The starting design is a 94-residue minibinder that lays a sheet of strands against a helical stretch of the bacterial protein Cpp29, with its loops reaching to either side. All structures and binding outcomes described here are computed predictions, and none has been measured.

Target sequence: MAYPLLGTKIVLDEEKILREGKYNLEDMYKAIDEIAQDCKLIKKDKYTYHCMGDKNDLARLGNFVYGNLMEIAWFTKNIKEWIWISEKEGNEELIGDEMGVW

Starting binder sequence: SLYAFKERITKRELFELLEKLKREFGYKEVYERVESFLREQIKEASEEEEFNVTVWVIRDGIIIYVKSKKRGIELSAIISYDSGTLELEKKILN

The predicted pose of the binder on its target:
Amino acid sequence: MAYPLLGTKIVLDEEKILREGKYNLEDMYKAIDEIAQDCKLIKKDKYTYHCMGDKNDLARLGNFVYGNLMEIAWFTKNIKEWIWISEKEGNEELIGDEMGVW
Amino acid sequence: SLYAFKERITKRELFELLEKLKREFGYKEVYERVESFLREQIKEASEEEEFNVTVWVIRDGIIIYVKSKKRGIELSAIISYDSGTLELEKKILN
């Protein structure tokens, strides 16, 4: 049985990051990759991560998106495009969620 | 998200919130399992003890985190509408 694809696409505001010079752009993407690996996601290309395709897919993607990235100020303040990829439900833009930091 | 909640609330308020979620978004049988899990994991906490509670209801399911720095734990309950699965986890915080 195949599980519907779940994943996320993440594109940082690279022009802003380079202009402001507060953070190293490649290091930011590397940090995101490390979090994705810890959440057991599969990197498909520079911007795109997919779930493994098993019963735990939502838990893993949820942990990556809502359990980790939403809580990281350097990420949320510098995101340009952030898509929830769902084969079953269709894709959805995540920018605009009103969750604050704790 | 269809619903988002992120507040520090008491144990009593947590279970009131779960009852609200059951009424608005619920799968009754799944909710009972989530409630049972959470009650067991924090059974020694008083009703006034506070927890950092995060809930997202999204199209694909429901994601709940209950965190206590005092107890060094993070509890998660993740309900997948599509697969019908429930993942319950206790993680020890360092």

At the centre, binder Trp56, Ile58, Ile63 and Tyr65 gather around target Tyr66, while binder Ile78 rests against target Leu58 and Ala59. Polar contacts surround these. Binder Asp60 hydrogen-bonds to target Trp84 and Ser86, and binder Lys6, Arg59 and Asp82 form salt bridges with target Glu71, Glu92 and Lys88, respectively. Every replacement below is in the binder, and each is made in and compared with the best design so far.

The first design combines Val53Met and Tyr65Asn. Val53, on the second strand, only grazes target Trp102. Tyr65, on the third, lies against target Tyr66 and Gly67 and hydrogen-bonds to Asn63 and the Gly62 backbone. Together the replacements greatly weaken predicted binding and are dropped. No reliable bound arrangement emerges. A small, polar asparagine probably cannot cover the helix as the ring does, though the methionine may share the blame.

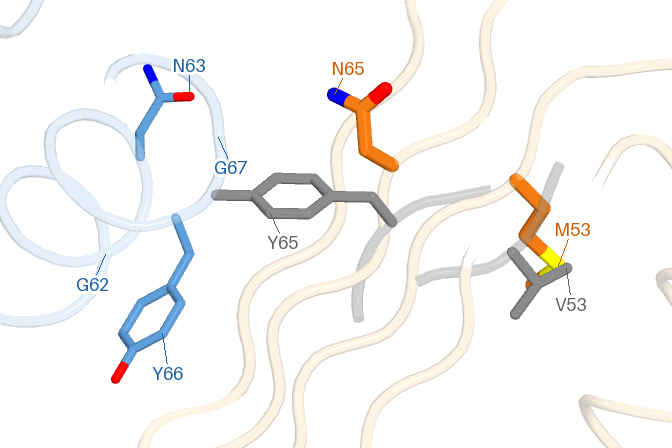
Tyr65Asn and Val53Met with target Gly62, Asn63, Tyr66 and Gly67, with old side chains in gray, new ones in orange and target residues in blue. Throughout, dashed lines are the polar contacts of just the one model drawn; only those that persist from model to model count as bonds in the text.

Asp82Tyr changes a loop residue that touches target Pro4 and pairs with Lys88. It seems favorable to binding in the prediction and is carried forward. The tyrosine gives up the salt bridge but lies against target Tyr3, Pro4 and Lys88. Broader coverage may help in this setting, although contacts also lapse elsewhere, including that of binder Asn52 with target Trp102, so the cause need not be local.

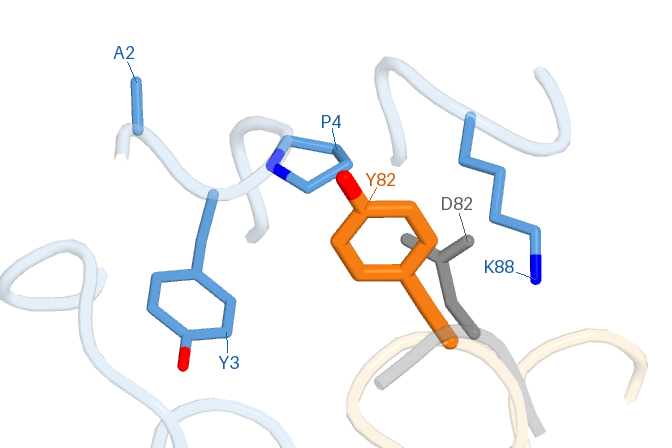
Asp82Tyr with target Ala2, Tyr3, Pro4 and Lys88.

Ile79Tyr alters a fourth-strand residue that only brushes target Leu58. It greatly improves predicted binding and is kept alongside Tyr82. The new ring has just as little contact with the target, so the contacts do not explain the gain. An effect on the binder's own fold is one possibility.

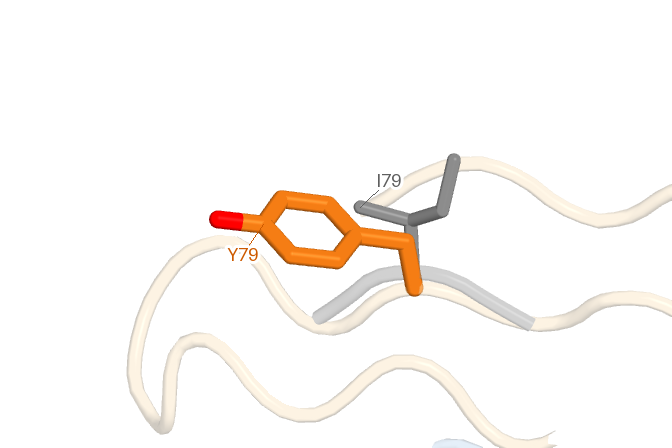
Ile79Tyr, with no target residue near enough to be drawn.

The next design joins Tyr79Thr, at that same position, with Glu87Gly, which removes a fifth-strand side chain resting on target Ala59. The pair is predicted to make the binder bind worse and is set aside. Thr79 and Gly87 hardly reach the target, and binder Tyr82 loses target Tyr3 and Pro4. Either the smaller residue at 79 or a flexible glycine within a strand could unsettle the sheet.

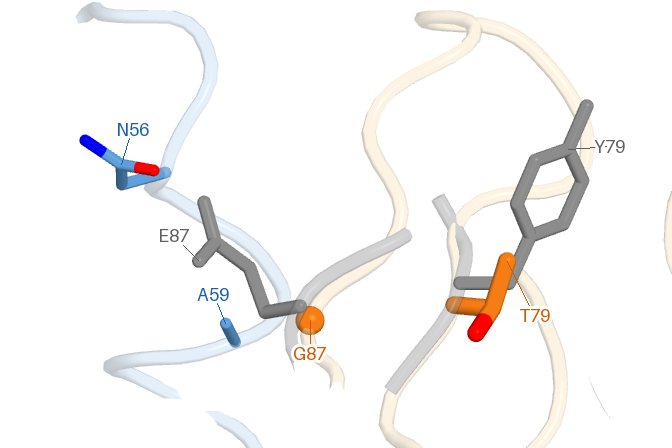
Glu87Gly and Tyr79Thr with target Asn56 and Ala59.

Arg59Pro replaces a loop arginine that pairs with target Glu92 and hydrogen-bonds to the backbone of Glu89 and Gly90. The computed consequence is preserved binding, and the arginine stays. Proline keeps only a contact with target Glu89. The arginine's polar bonds may be worth little more than the bonds to water that they displace.

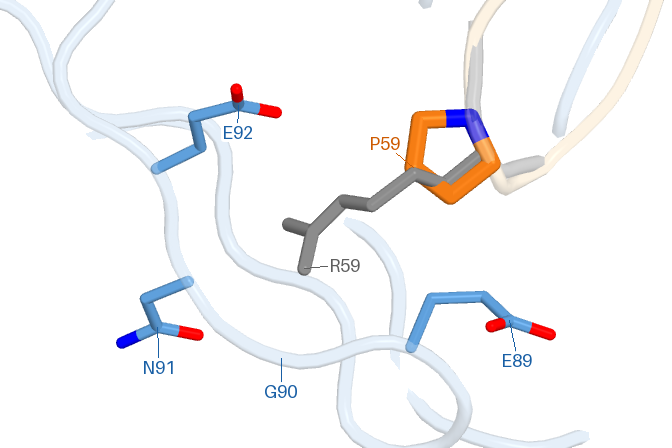
Arg59Pro with target Glu89, Gly90, Asn91 and Glu92.

Asp60Tyr changes the neighbouring loop residue, which hydrogen-bonds to target Trp84 and Ser86 while sitting near the like charge of Glu89. The expected effect is that binding gets much weaker, and Asp60 is retained. The binder can no longer be placed on the target with any certainty. The site probably needs a compact hydrogen-bond acceptor, and removing the repulsion does not make up for a bulky ring.

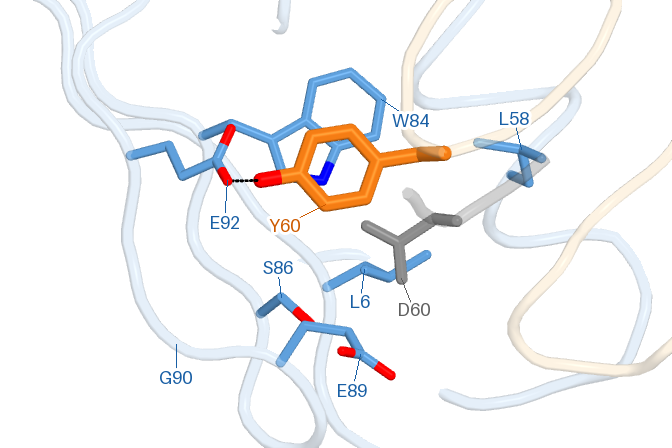
Asp60Tyr with target residues including Leu58, Trp84, Ser86 and Glu89.

Ile78Glu puts an acid on the fourth strand, where isoleucine meets target Leu58 and Ala59. This replacement sharply weakens modelled binding and is discarded. There is no dependable complex to inspect, but burying a charge against nonpolar side chains is a likely cause, since the carboxylate would shed water without gaining a partner.

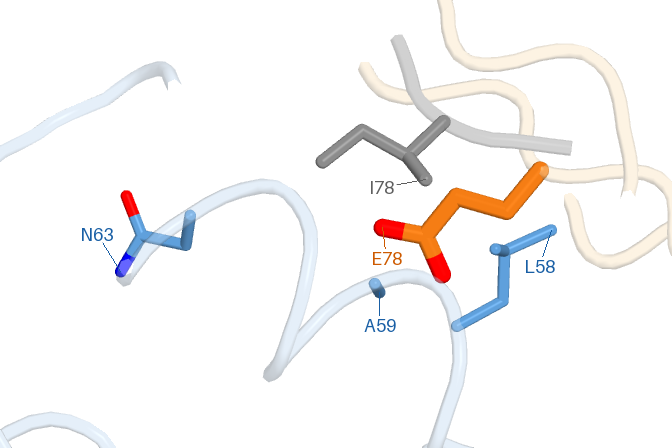
Ile78Glu with target Leu58, Ala59 and Asn63.

Tyr65Phe and Glu87Asn come together. Here Tyr65 hydrogen-bonds to target Asn63 and covers Tyr66 and Gly67, while binder Glu87 touches target Ala59. The pair appears favorable to predicted binding, and both are carried forward. Phe65 loses the hydrogen bond but lies against target Asn63, Tyr66 and Gly67. Binder Asn87 keeps target Ala59 and adds a hydrogen bond to Asn56. The gain could come from that bond, from a more hydrophobic ring on the helix, or from both.

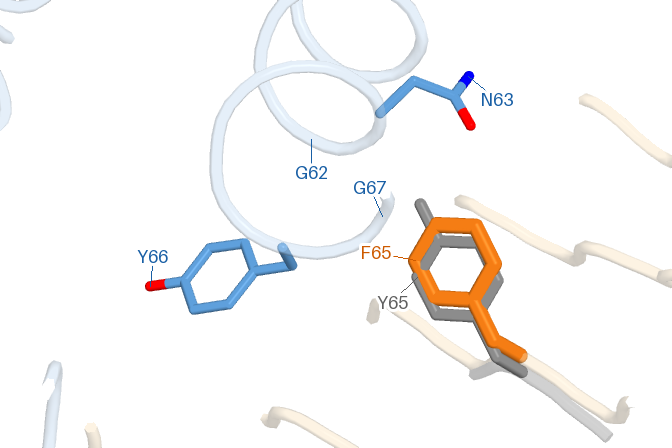
Tyr65Phe with target Gly62, Asn63, Tyr66 and Gly67.

Arg59His returns to the arginine that engages target Glu89, Gly90 and Glu92. The binder is predicted to bind about as well, and the replacement is not adopted. Histidine, like proline, touches only target Glu89, which again suggests that the salt bridge is dispensable.

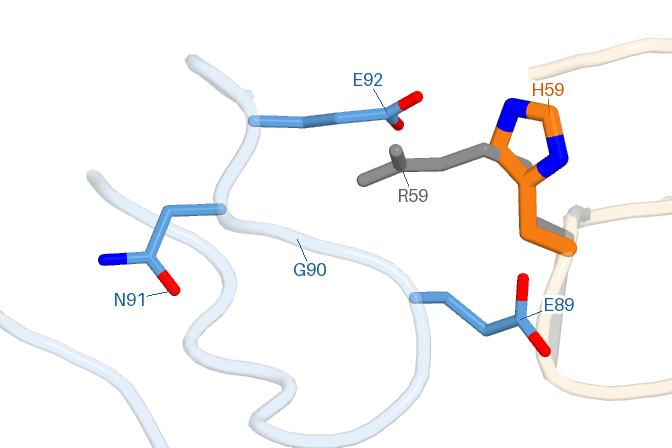
Arg59His with target Glu89, Gly90, Asn91 and Glu92.

Another design removes the same arginine through Arg59Pro and adds Ser80Asp, at a fourth-strand serine touching target Leu58. The predicted consequence is little change in binding, so neither is kept. Pro59 meets target Glu89, and binder Asp80 still meets target Leu58. An acid is tolerated here, unlike at position 78, perhaps because it can stay partly in water.

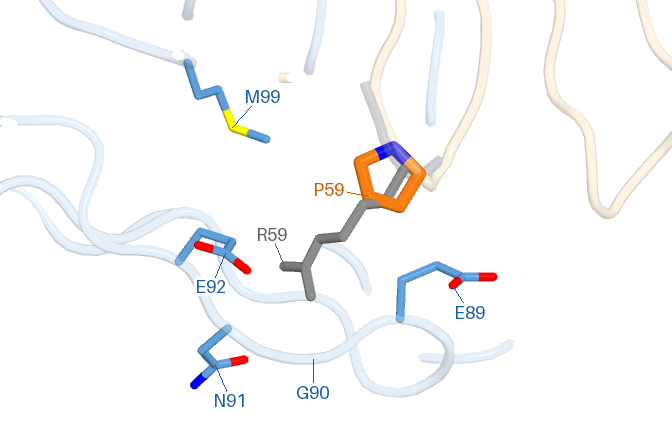
Arg59Pro with target Glu89, Gly90, Asn91, Glu92 and Met99.

Trp56Tyr is next paired with Ser80Asp. The second-strand tryptophan now spans target Tyr66, Met70 and Met99, and the serine adjoins target Leu58. Binding is expected to get neither stronger nor weaker, and the best design so far stands. Asp80 keeps the serine's contact, while Tyr56 holds only target Tyr66, suggesting that the methionine contacts add little.

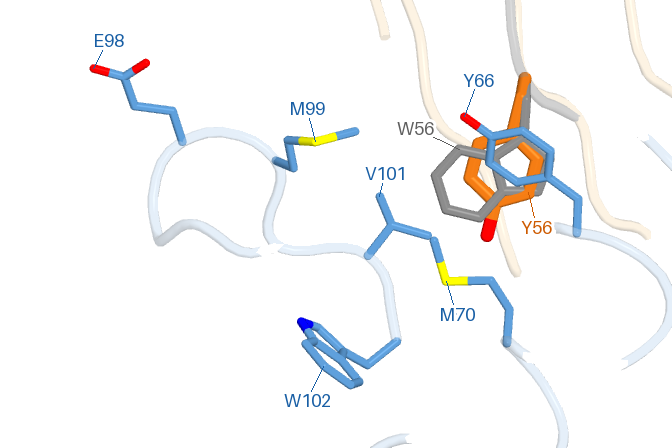
Trp56Tyr with target residues including Tyr66, Met70 and Met99.

Tyr82Glu replaces a ring that touches target Tyr3, Pro4 and Lys88 and by now hydrogen-bonds to the Ala2 backbone. It leaves predicted binding much as it is and is not retained. Glutamate keeps target Pro4 and forms a salt bridge with Lys88, which may offset the lost coverage.

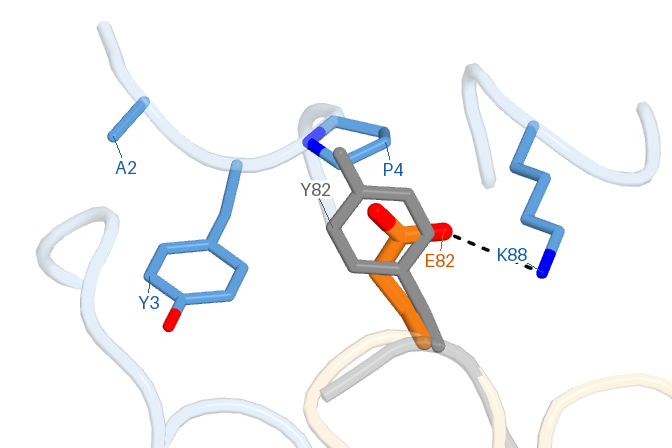
Tyr82Glu with target Ala2, Tyr3, Pro4 and Lys88.

Trp56Tyr alone shrinks the ring that meets target Tyr66, Met70 and Met99. It seems inconsequential for computed binding, so Trp56 remains. The tyrosine touches target Tyr66 and Glu98. Either aromatic side chain apparently gives target Tyr66 an adequate partner.

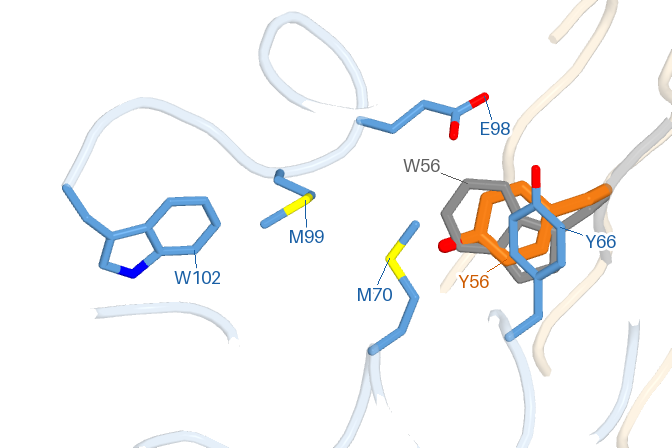
Trp56Tyr with target Tyr66, Met70, Glu98, Met99 and Trp102.

Tyr82Asp restores the starting residue where the ring meets the target's amino terminus and Lys88. It has no clear effect on predicted binding, and Tyr82 stays. Aspartate touches target Pro4 and recovers the salt bridge with Lys88. The tyrosine's earlier advantage thus seems to depend on context, and may fade once positions 65, 79 and 87 have changed.

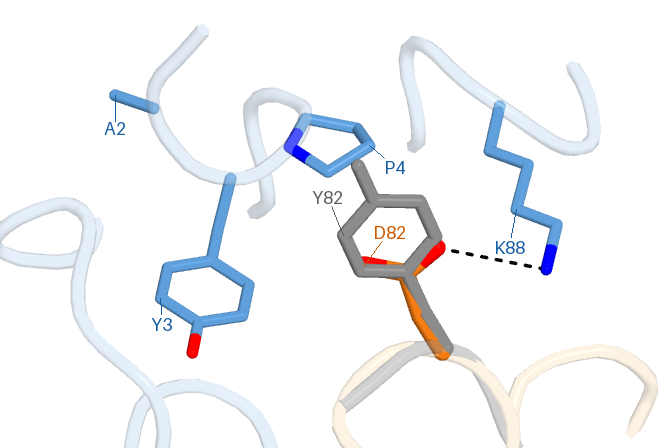
Tyr82Asp with target Ala2, Tyr3, Pro4 and Lys88.

Ser1Arg changes the binder's first residue, which in the best design so far hydrogen-bonds to target Glu98. The binder is modelled to bind no differently, and serine is retained. Arginine instead forms a salt bridge with target Asp97. A chain end is probably too mobile for either contact to matter much.

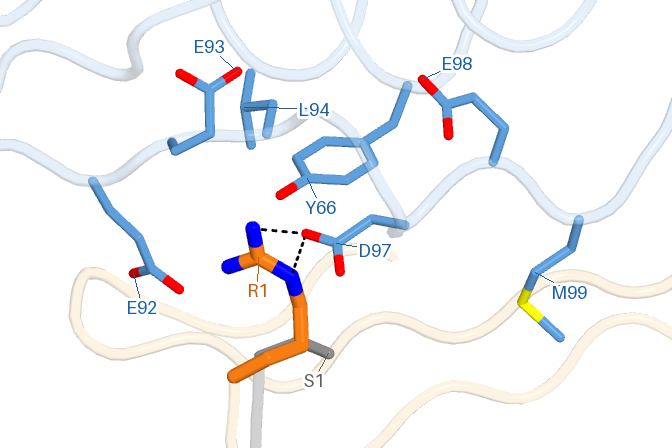
Ser1Arg with target residues including Glu92, Asp97, Glu98 and Met99.

Lys6Val removes a first-strand lysine that pairs with target Glu71 and leans on Trp102. The computed result is preserved binding, and the replacement is not kept. Valine makes no lasting contact, but binder Lys67 takes up a salt bridge with target Glu71 and may compensate.

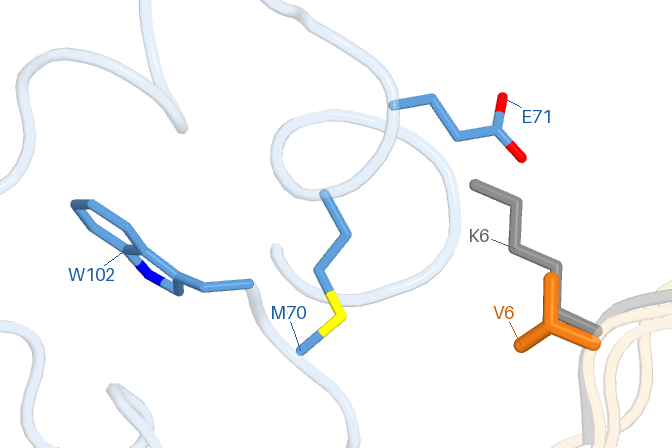
Lys6Val with target Met70, Glu71 and Trp102.

Phe65Ile and Lys67Arg both fall on the third strand. The ring covers target Asn63, Tyr66 and Gly67, whereas the lysine only skims target Gly67 and Glu71. Binding is expected to be about as strong as before, and neither is adopted. Ile65 scarcely reaches the helix, while Arg67 bonds to the target's Gly67 backbone and pairs with Glu71. A gain may balance a loss, or both may be minor.

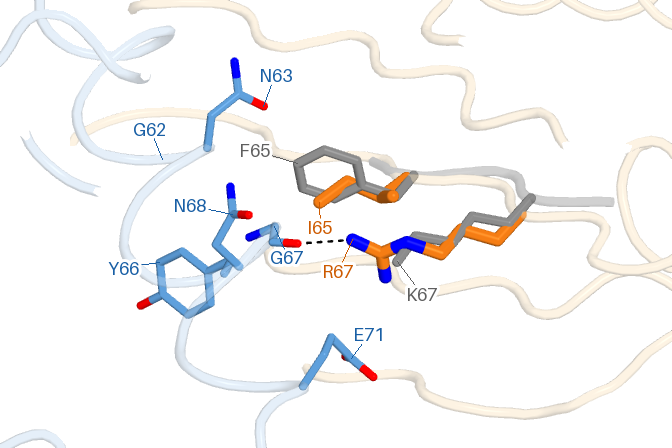
Phe65Ile and Lys67Arg with target residues including Asn63, Tyr66, Gly67 and Glu71.

Arg59Met puts an uncharged chain where arginine engages target Glu89, Gly90 and Glu92. It leaves modelled binding essentially unchanged and is not carried forward. Methionine touches just target Glu89, the contact shared by every residue tried at this apparently permissive position.

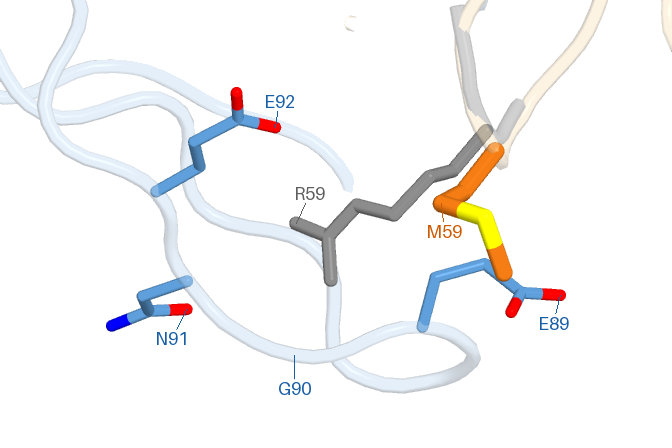
Arg59Met with target Glu89, Gly90, Asn91 and Glu92.

Glu74Asp shortens a fourth-strand acid that lies just within reach of target Gly67. It has no evident effect on predicted binding, and Glu74 stays. Aspartate makes no persistent target contact, and there is probably little to lose here.

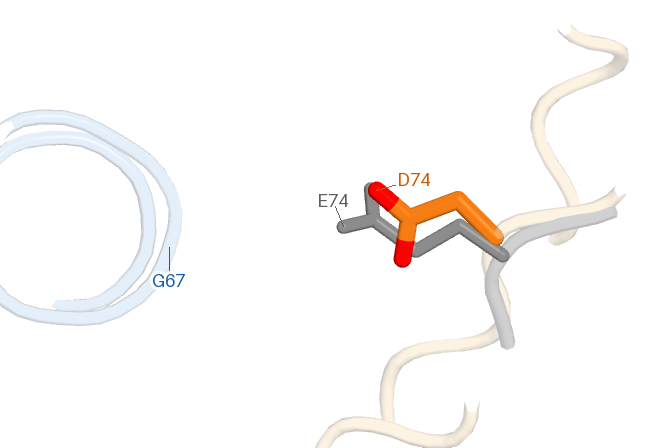
Glu74Asp with target Gly67.

The best design overall carries Tyr65Phe, Ile79Tyr, Asp82Tyr and Glu87Asn. It is predicted to bind far better than the start, through a confidently modelled interface.

Its sequence: SLYAFKERITKRELFELLEKLKREFGYKEVYERVESFLREQIKEASEEEEFNVTVWVIRDGIIIFVKSKKRGIELSAIYSYYSGTLNLEKKILN

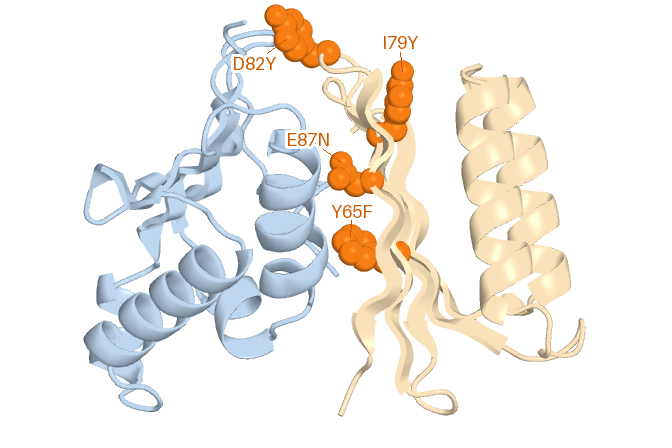
The whole final complex, with the target in pale blue, the binder in pale orange and the side chains that differ from the start as orange spheres.

Against Cpp29, the predictions favor a nonpolar sheet face over the target helix. Binder Ile78 covers target Leu58 and Ala59, and an aromatic residue at 56 joins Phe65 around target Tyr66, along with binder Ile58 and Ile63, which are never varied. The predictions also favor a compact acceptor, Asp60, facing target Trp84 and Ser86, and tyrosine at binder position 79 despite its scant contact. Phe65 and Asn87 are favored as a pair, although isoleucine serves at 65 when Arg67 accompanies it.

Binder position 82 accepts tyrosine or an acid in the final setting, and positions 1, 6, 59 and 74 tolerate the replacements tried, so peripheral salt bridges appear to offer little leverage. The predictions argue against an acid at 78 or a bulky ring at 60. They also disfavor Asn65 with Met53, and Thr79 with Gly87, though each is seen only as a pair.